Interviewer: An arginine stands out on one strand of this site, near a group of helix leucines and an aspartate in a loop. The target is a DUF4440 domain-containing protein from Actinomycetes, and the binder is a nanobody.

The target sequence is: MIPAPEPRIIREIEDHHAVLERWLGTVADPALLTEFIGAHTADFSLVTTDGHVVSGDQLADSLRGAGGAVPGLRVVITAVEVQIATAEVAIARFTETHHTETGTGSGVRVVTAVLIPAPAARNGLRWRSVHETLRTD

The starting nanobody is: QVQLVESGGGMVQPGGSLRLSCAASGFTFSINKMSWVRRAPGKGPEWVSTIYPFTGTTNYADSVKGRFTISRDNAKNTLYLQMNSLKPEDTALYYCAAEIFLINLIHWGQGTQVTVSS

Predicted structure:
């Protein structure tokens, strides 16, 4: 197997968050939630900005009731840095901010993501782990 | 859509007690950080207390520590604030706040008025 190219890693980061943006921000199409959940590995976990470890099942449960909950949501991804890309793993860091029609979130999420090659996935990658911190400057 | 509806406010004499409730809908309550924030007449918002998801860890502003207790009932999608030993300086409009999971956005309720006076 060969390493995923950086443009494909970047595209997956963008596509994943675009799906989340549409699920939370528009009329809730169940296909969007299915696509979002299916982008993760079976053993996916997320470390929240408060330091809690959330399983893929807990993430799916939280999102199932949240379709359309944040009208006009925009999720902005910037400063994508691919730190490691091998045949077995990709590791990237990026920043994430949020906006709505009625206001903006405070702070910037600084994210480290671990992605695993998965030839059947939309960009050849699935999300294994996400670790988020919140920078309030 | 996300809704937070506070209730349980009212007038009470100093030293009295009140229990505030916040009924939540339109999101998965159990995984969200929930807070109480108050706004006294002519003042900006003052954070009162937060309860974290999963662990149930609680934090309080120094001004209410030992007198107020935050709790949540995930089965009923309801956040509570038990307020004991109330003082005139606790007079404020009390808001429920939810930090929506995965985003930097906070939703607010309409608030419930607490008035502590003789």
């Amino acid at each position: 197997m060969i390493p995923a190219p950086e443009p494909r890693i970047i595209r997956e980061i963008e596509d994943h968050h675009a799906v989340l943006e549409r699920w939370l921000g528009t009329v809730a199409d169940p296909a969007l939630l299915t696509e979002f959940i299916g982008a993760h590995t079976a053993d996916f976990s997320l470390v929240t900005t408060d330091g809690h470890v959330v399983s893929g099942d807990q993430l799916a449960d939280s999102l199932r009731g949240a379709g359309g909950a944040v009208p006009g949501l925009r999720v902005v991804i910037t400063a994508v840095e691919v730190q490691i890309a091998t045949a077995e793993v990709a590791i990237a860091r990026f920043t994430e901010t949020h906006h709505t029609e009625t206001g903006t979130g405070s702070g910037v999420r600084v994210v480290t993501a671990v992605l695993i090659p998965a030839p059947a996935a939309r960009n050849g990658l699935r999300w294994r782990s996400v670790h988020e911190t919140l920078r309030t400057d | 859509q996300v809704q937070l509806v506070e209730s349980g406010g009212g007038m009470v004499q100093p030293g009295g007690s009140l229990r505030l409730s916040c009924a939540a809908s339109g999101f998965t309550f159990s995984i969200n950080k929930m807070s109480w924030v108050r706004r006294a007449p002519g003042k900006g918002p003052e954070w009162v207390s937060t309860i974290y998801p999963f662990t149930g860890t609680t934090n309080y502003a120094d001004s209410v520590k030992g007198r107020f207790t935050i709790s949540r009932d995930n089965a009923k999608n309801t956040l509570y604030l038990q307020m004991n030993s109330l003082k005139p300086e606790d007079t404020a409009l009390y808001y429920c706040a939810a930090e929506i999971f995965l985003i930097n956005l906070i939703h607010w309720g309409q608030g419930t008025q607490v008035t502590v006076s003789s």

How do they meet?

Designer: That arginine, the target's Arg109, hydrogen bonds with the nanobody's CDR3 loop, which also lies against target Leu20, Leu59 and Leu63. In CDR1, binder Lys33 forms a salt bridge with target Asp50, while aromatic rings from CDR2 cover target His52. Numbering is sequential along each chain and follows no antibody scheme. All the structures and binding changes here are computed predictions, not measurements.

Interviewer: What does Tyr52His do in the binder's CDR2?

Designer: It ranks about the same, so the starting design stays the running best. The tyrosine touches target Asp50 and His52, whereas the smaller histidine keeps only the contact with target His52. The extra packing on Asp50 appears dispensable here.

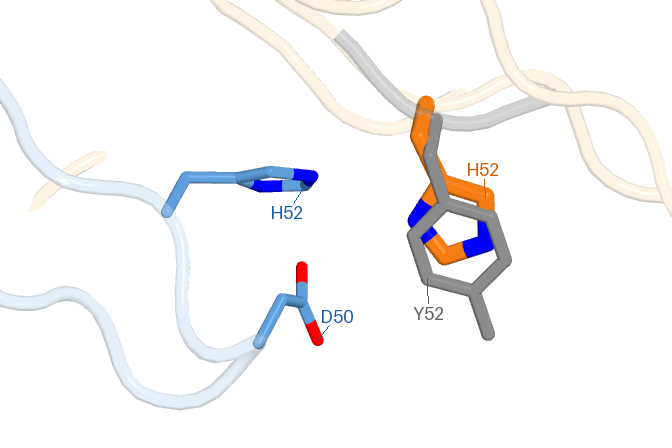
Binder mutation Tyr52His beside target Asp50 and His52, with the old side chain in gray, the new one in orange and target residues in blue. Throughout, dashed lines are the polar contacts of just the one model drawn; only those that persist from model to model count as bonds in the text.

Interviewer: And Leu102Gln, in CDR3?

Designer: That is a poorer predicted binder. The leucine nestles against target Leu20, Leu59 and Leu63, and its backbone hydrogen bonds to target His98 and Arg109. The glutamine variant cannot be placed reliably, so its contacts are unknown. A plausible cost is putting a polar amide among leucines, whose side chains cannot replace its hydrogen bonds to water.

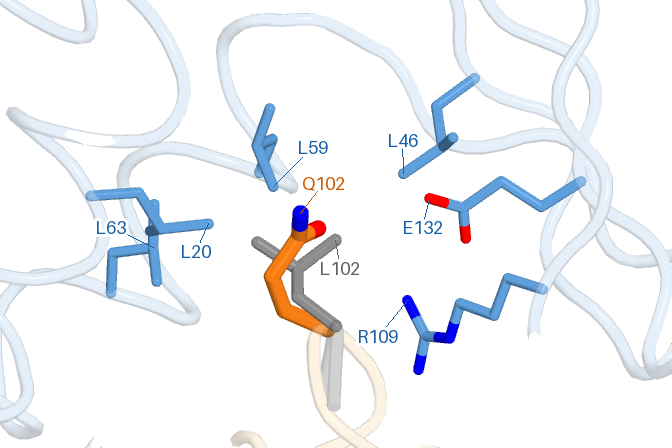
Leu102Gln with target residues including Leu20, Leu59, Leu63 and Arg109.

Interviewer: How does Ile31Val fare in CDR1?

Designer: It is predicted to be harmless, but offers no gain and is not kept. Valine is one carbon smaller and still reaches target Ser62 on a helix. Some CDR3 contacts drop away without an evident cost.

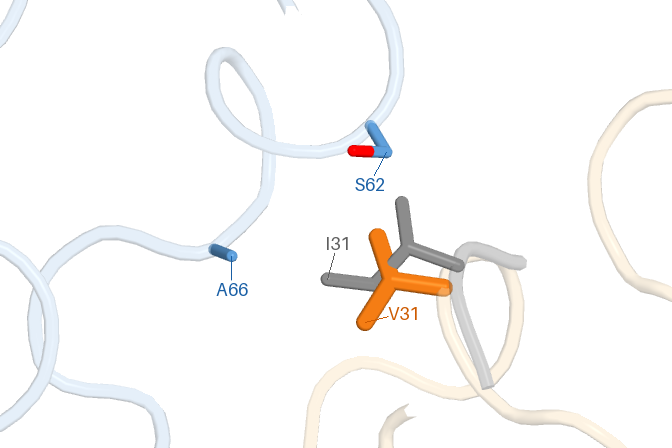
Ile31Val near target Ser62 and Ala66, with the old binder laid onto the new pose.

Interviewer: What about His107Trp, at the end of CDR3?

Designer: The mutation is computed to be neutral, and histidine stays. Histidine has no consistent partner on the target, while tryptophan reaches target Ala69. Elsewhere, binder Phe101 gains a backbone hydrogen bond to target Arg109 and binder Asn104 loses its bond to target Gly107, so gains and losses may cancel.

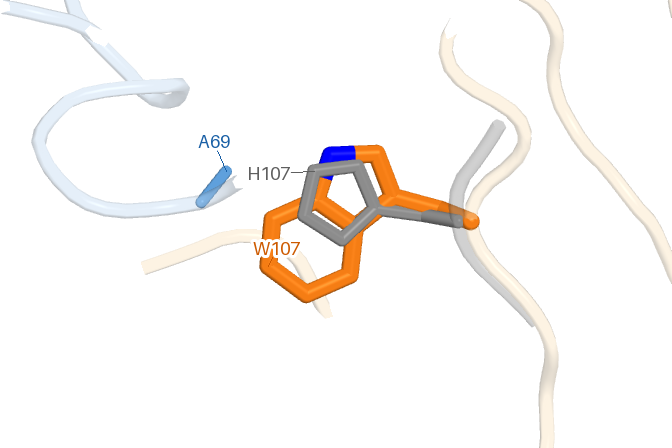
His107Trp beside target Ala69, with the old binder superimposed on the new pose.

Interviewer: What happens with Lys33Asn/Leu102His, changing CDR1 and CDR3 together?

Designer: The pair ranks worse. Asparagine lacks the charge for a salt bridge to target Asp50, and histidine puts a polar ring where leucine meets the target's leucines. Either could hurt, but there is no dependable structure for this variant, and it cannot separate their effects.

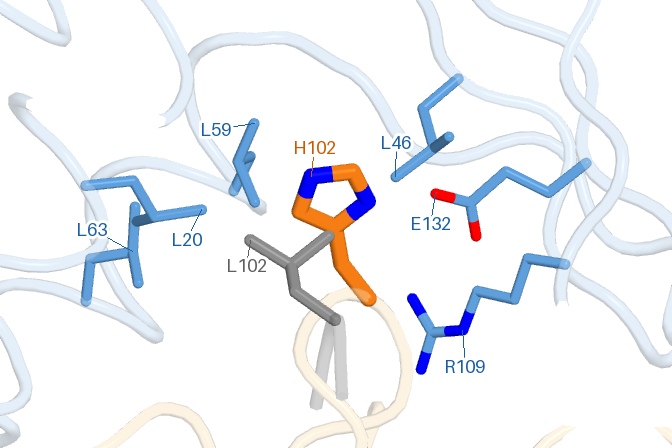
The Leu102His mutation with target residues including Leu20, Leu59 and Leu63.

Interviewer: And Thr57Glu in CDR2?

Designer: It ranks better and becomes the running best. Neither threonine nor glutamate holds a steady contact with the target. Over in CDR3, Phe101 gains a backbone hydrogen bond to target Arg109, while Leu102 loses its contacts with target Leu20 and His98. These shifts do not clearly explain the improvement.

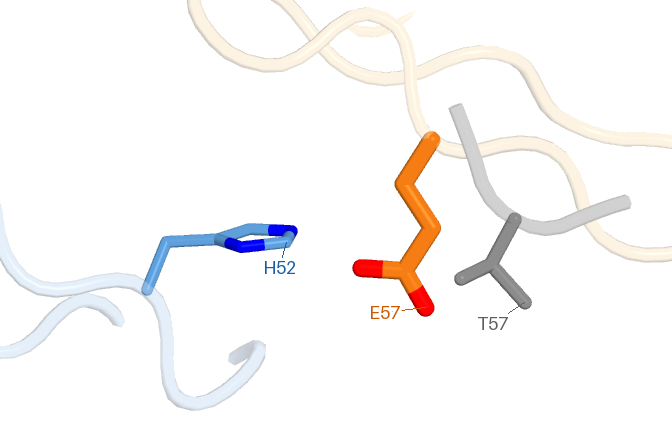
Thr57Glu shown with target His52.

Interviewer: With Glu57 in place, what does Leu102Trp do?

Designer: It is predicted to be harmful. In the running best, leucine rests against target Leu59 and Leu63, and the tryptophan variant has no trustworthy placement. Tryptophan is also hydrophobic, so I would infer that its double ring is too bulky or poorly shaped for this space.

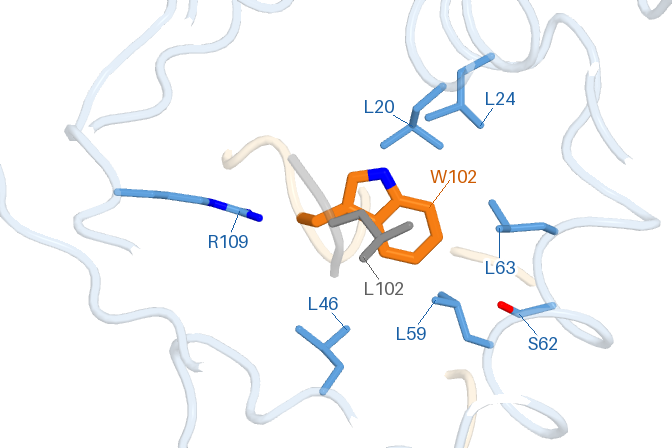
Leu102Trp amid target residues including Leu24, Leu59 and Leu63.

Interviewer: How about Lys33His in CDR1?

Designer: That ranks far worse. Lysine both lies against target Asp50 and pairs with its negative charge. Histidine is shorter and mostly uncharged at neutral pH, so losing the salt bridge is a likely cause, although the way this variant sits is uncertain. That would also fit the earlier variant containing Lys33Asn.

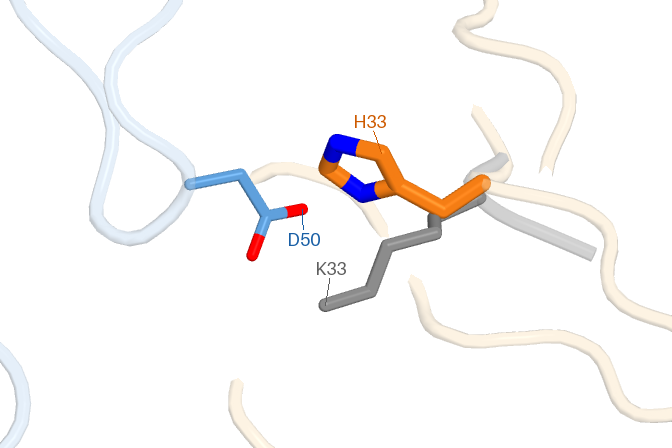
Lys33His beside target Asp50.

Interviewer: What is the prediction for Leu102Gly?

Designer: It is computed to be strongly unfavorable, with no reliable picture of the complex. Glycine has no side chain to set against target Leu59 and Leu63. It also makes a loop more flexible, which could unsettle the backbone that bonds to target Arg109.

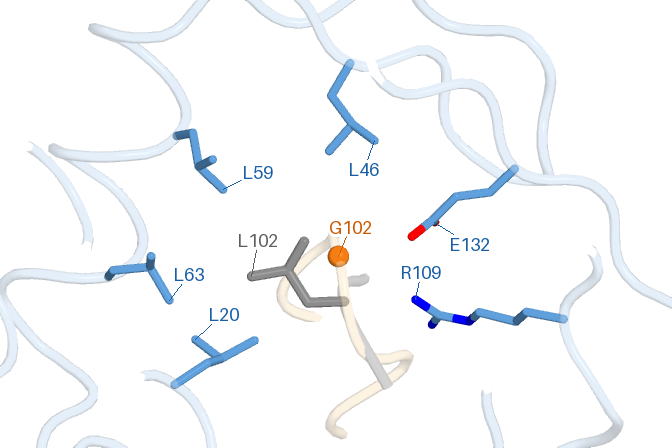
Leu102Gly with target residues including Leu59, Leu63 and Arg109.

Interviewer: And Ile100Tyr, also in CDR3?

Designer: This is a better predicted binder, so Tyr100 joins Glu57 in the running best. Isoleucine only grazes target Ala69, Val70 and Arg109. Tyrosine reaches target Leu24 and hydrogen bonds to target Ser62, so a ring tipped with a hydroxyl seems to suit this mixed surface. Binder Glu57 also gains a hydrogen bond to target His52, which may contribute.

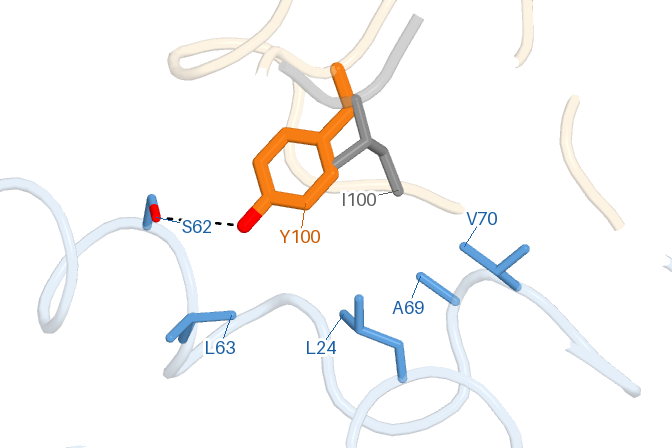
Ile100Tyr with target residues including Leu24, Ser62, Ala69 and Val70.

Interviewer: What about Phe101Leu, next door?

Designer: The ranking is essentially unchanged, and phenylalanine is retained. Its ring spreads over target Leu46, Thr48, Leu59 and Ser62. Leucine keeps just the Thr48 contact and the backbone hydrogen bond to target Arg109. Meanwhile, binder Leu102 picks up target Leu20, perhaps making up for some lost packing.

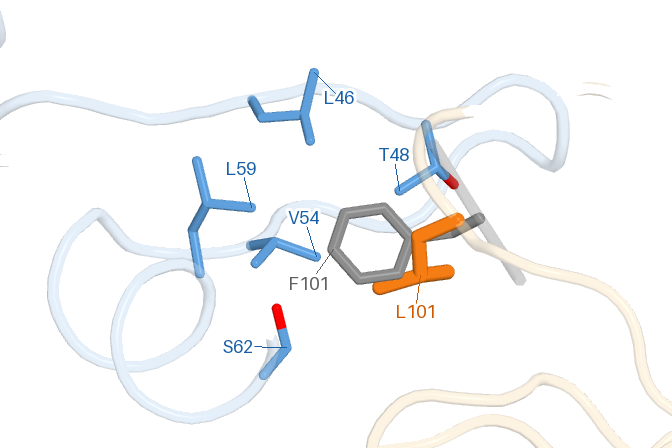
Phe101Leu with target Leu46, Thr48, Val54, Leu59 and Ser62.

Interviewer: How does Ile31Tyr/Leu102Phe fare?

Designer: It ranks far better, and both mutations enter the running best. In CDR1, isoleucine touches only target Ser62, whereas tyrosine lies along Gln58, Asp61 and Ser62 of that helix and hydrogen bonds to Asp61. In CDR3, the leucine at this stage packs only against target Leu59. Phenylalanine adds target Leu24 and Leu63 while keeping the backbone bond to Arg109.

Some contacts disappear, including the bond from binder Glu57 to target His52. Each new ring plausibly helps by covering more of the target, but they arrive together, so neither can take the credit alone.

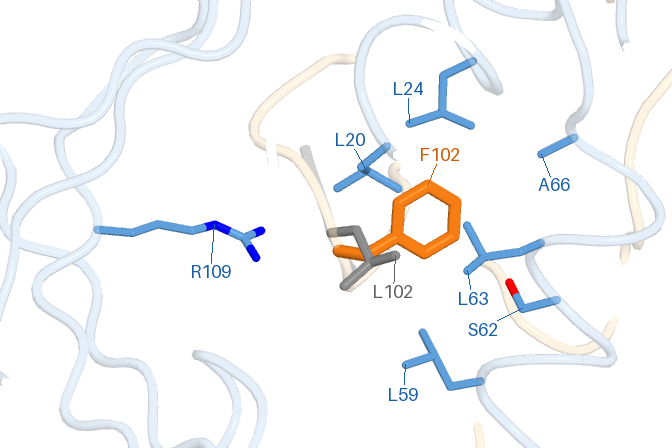
The Leu102Phe mutation with target residues including Leu24, Leu59, Leu63 and Arg109.

Interviewer: What does Phe54Lys do in CDR2?

Designer: It is predicted to be very harmful. Phenylalanine spans target His52 and Val54 on a strand and Gln58 on the adjoining helix. Lysine keeps only Gln58, and binder Lys33 also loses its packing against target Asp50. A flexible, charged side chain is probably a poor substitute for a flat, nonpolar face here.

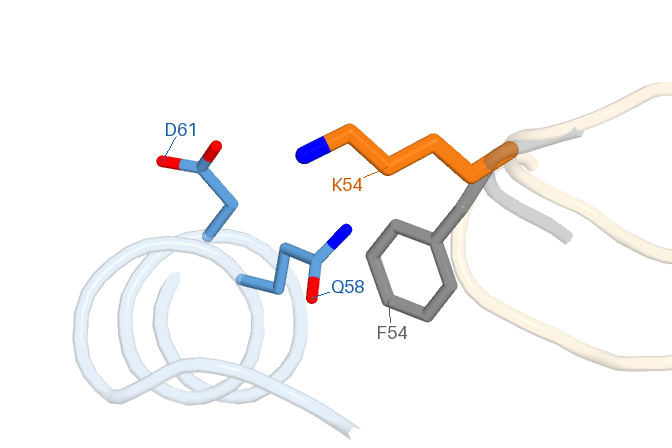
Phe54Lys near target Gln58 and Asp61, with the old binder laid onto the new pose.

Interviewer: And Glu57Thr, restoring the starting residue in CDR2?

Designer: It ranks level with the running best, which keeps Glu57. Neither residue engages the target consistently. The earlier advantage of glutamate does not show in this background, so it may depend on the rest of the sequence.

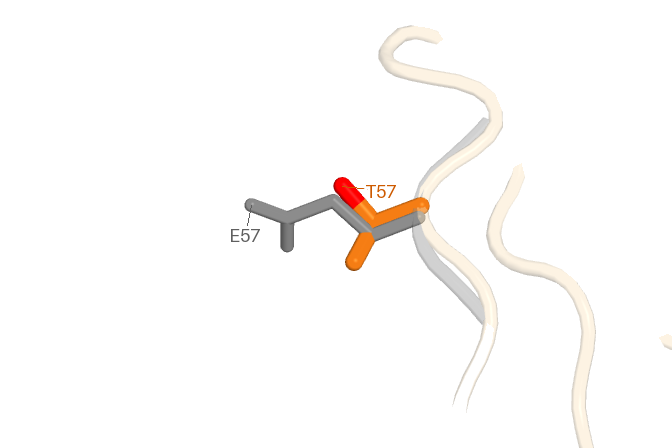
Glu57Thr, with no target residue close enough to be drawn.

Interviewer: What about Phe102Ser in CDR3?

Designer: That is a much poorer predicted binder. Serine preserves the backbone hydrogen bond to target Arg109 but gives up the packing against Leu24, Leu59 and Leu63. Binder Ile103 gains contacts with target Val70 and Leu73, without rescuing the variant. As with glycine at this position, the likely problem is too little nonpolar bulk, and the backbone bond alone seems insufficient.

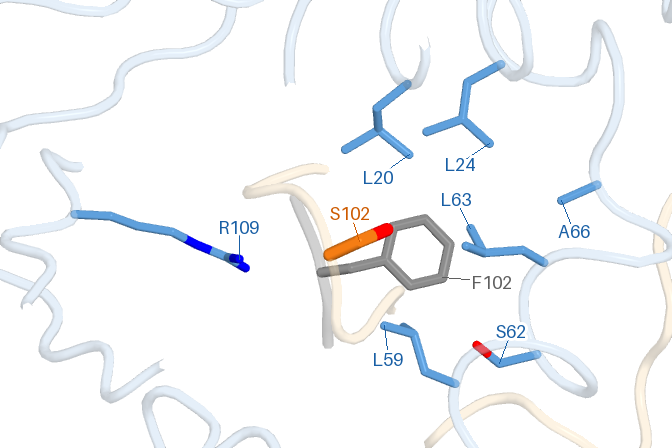
Phe102Ser with target residues including Leu24, Leu59, Leu63 and Arg109.

Interviewer: And Ile103His in the same loop?

Designer: It is computed to be highly unfavorable. Isoleucine sits against target Leu24 and His98, with a backbone hydrogen bond to Arg109. Histidine still touches His98 and even hydrogen bonds to it, but loses Leu24 and Arg109. Binder Asn104 also loses hydrogen bonds to target His98 and Ser106. The new polar contact seems to come at the expense of the loop's wider fit.

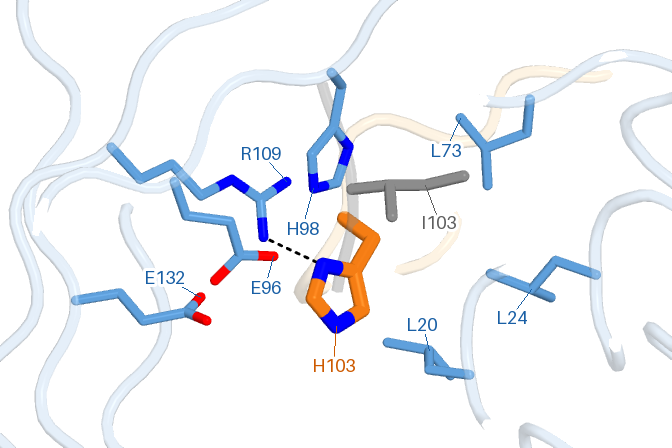
Ile103His with target residues including Leu24, Leu73, His98 and Arg109.

Interviewer: Which design is best overall?

Designer: The one carrying Ile31Tyr/Thr57Glu/Ile100Tyr/Leu102Phe. It ranks far better than the start, and its interface is predicted with confidence.

Its sequence is: QVQLVESGGGMVQPGGSLRLSCAASGFTFSYNKMSWVRRAPGKGPEWVSTIYPFTGETNYADSVKGRFTISRDNAKNTLYLQMNSLKPEDTALYYCAAEYFFINLIHWGQGTQVTVSS

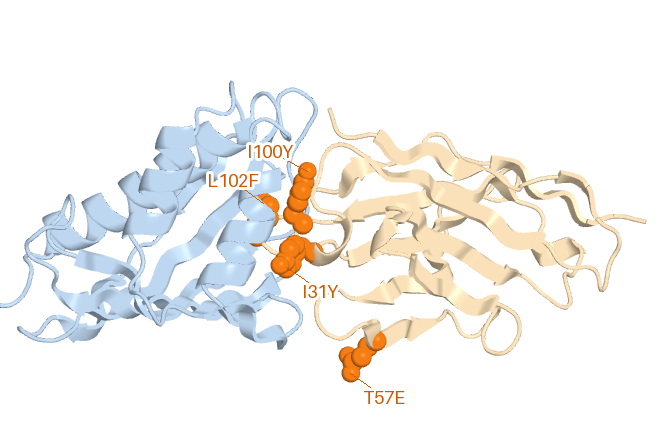
The whole final complex, with the target in pale blue, the binder in pale orange and side chains that differ from the start as orange spheres.

Interviewer: So what does this target want from a binder?

Designer: The predictions favor a CDR3 whose backbone at positions 101 to 103 hydrogen bonds to target Arg109, with nonpolar side chains facing the target's leucines. That means phenylalanine or leucine at 101 and 102, and isoleucine at 103. Binder Asn104 adds hydrogen bonds, though no variant tests it. Tyrosine is preferred to isoleucine at 100, although it is not among the final design's steady contacts.

Outside CDR3, they favor a positive Lys33 opposite target Asp50 and an aromatic Phe54 over target His52 and Val54. Binder Tyr31 fits along the helix at target Asp61, but its benefit is computed only together with Phe102. Binder positions 52 and 107 tolerate the alternatives tried, as does 57 in the final background.

The changes to avoid are tiny, polar or tryptophan-sized residues at 102, histidine at 33 or 103, and lysine at 54.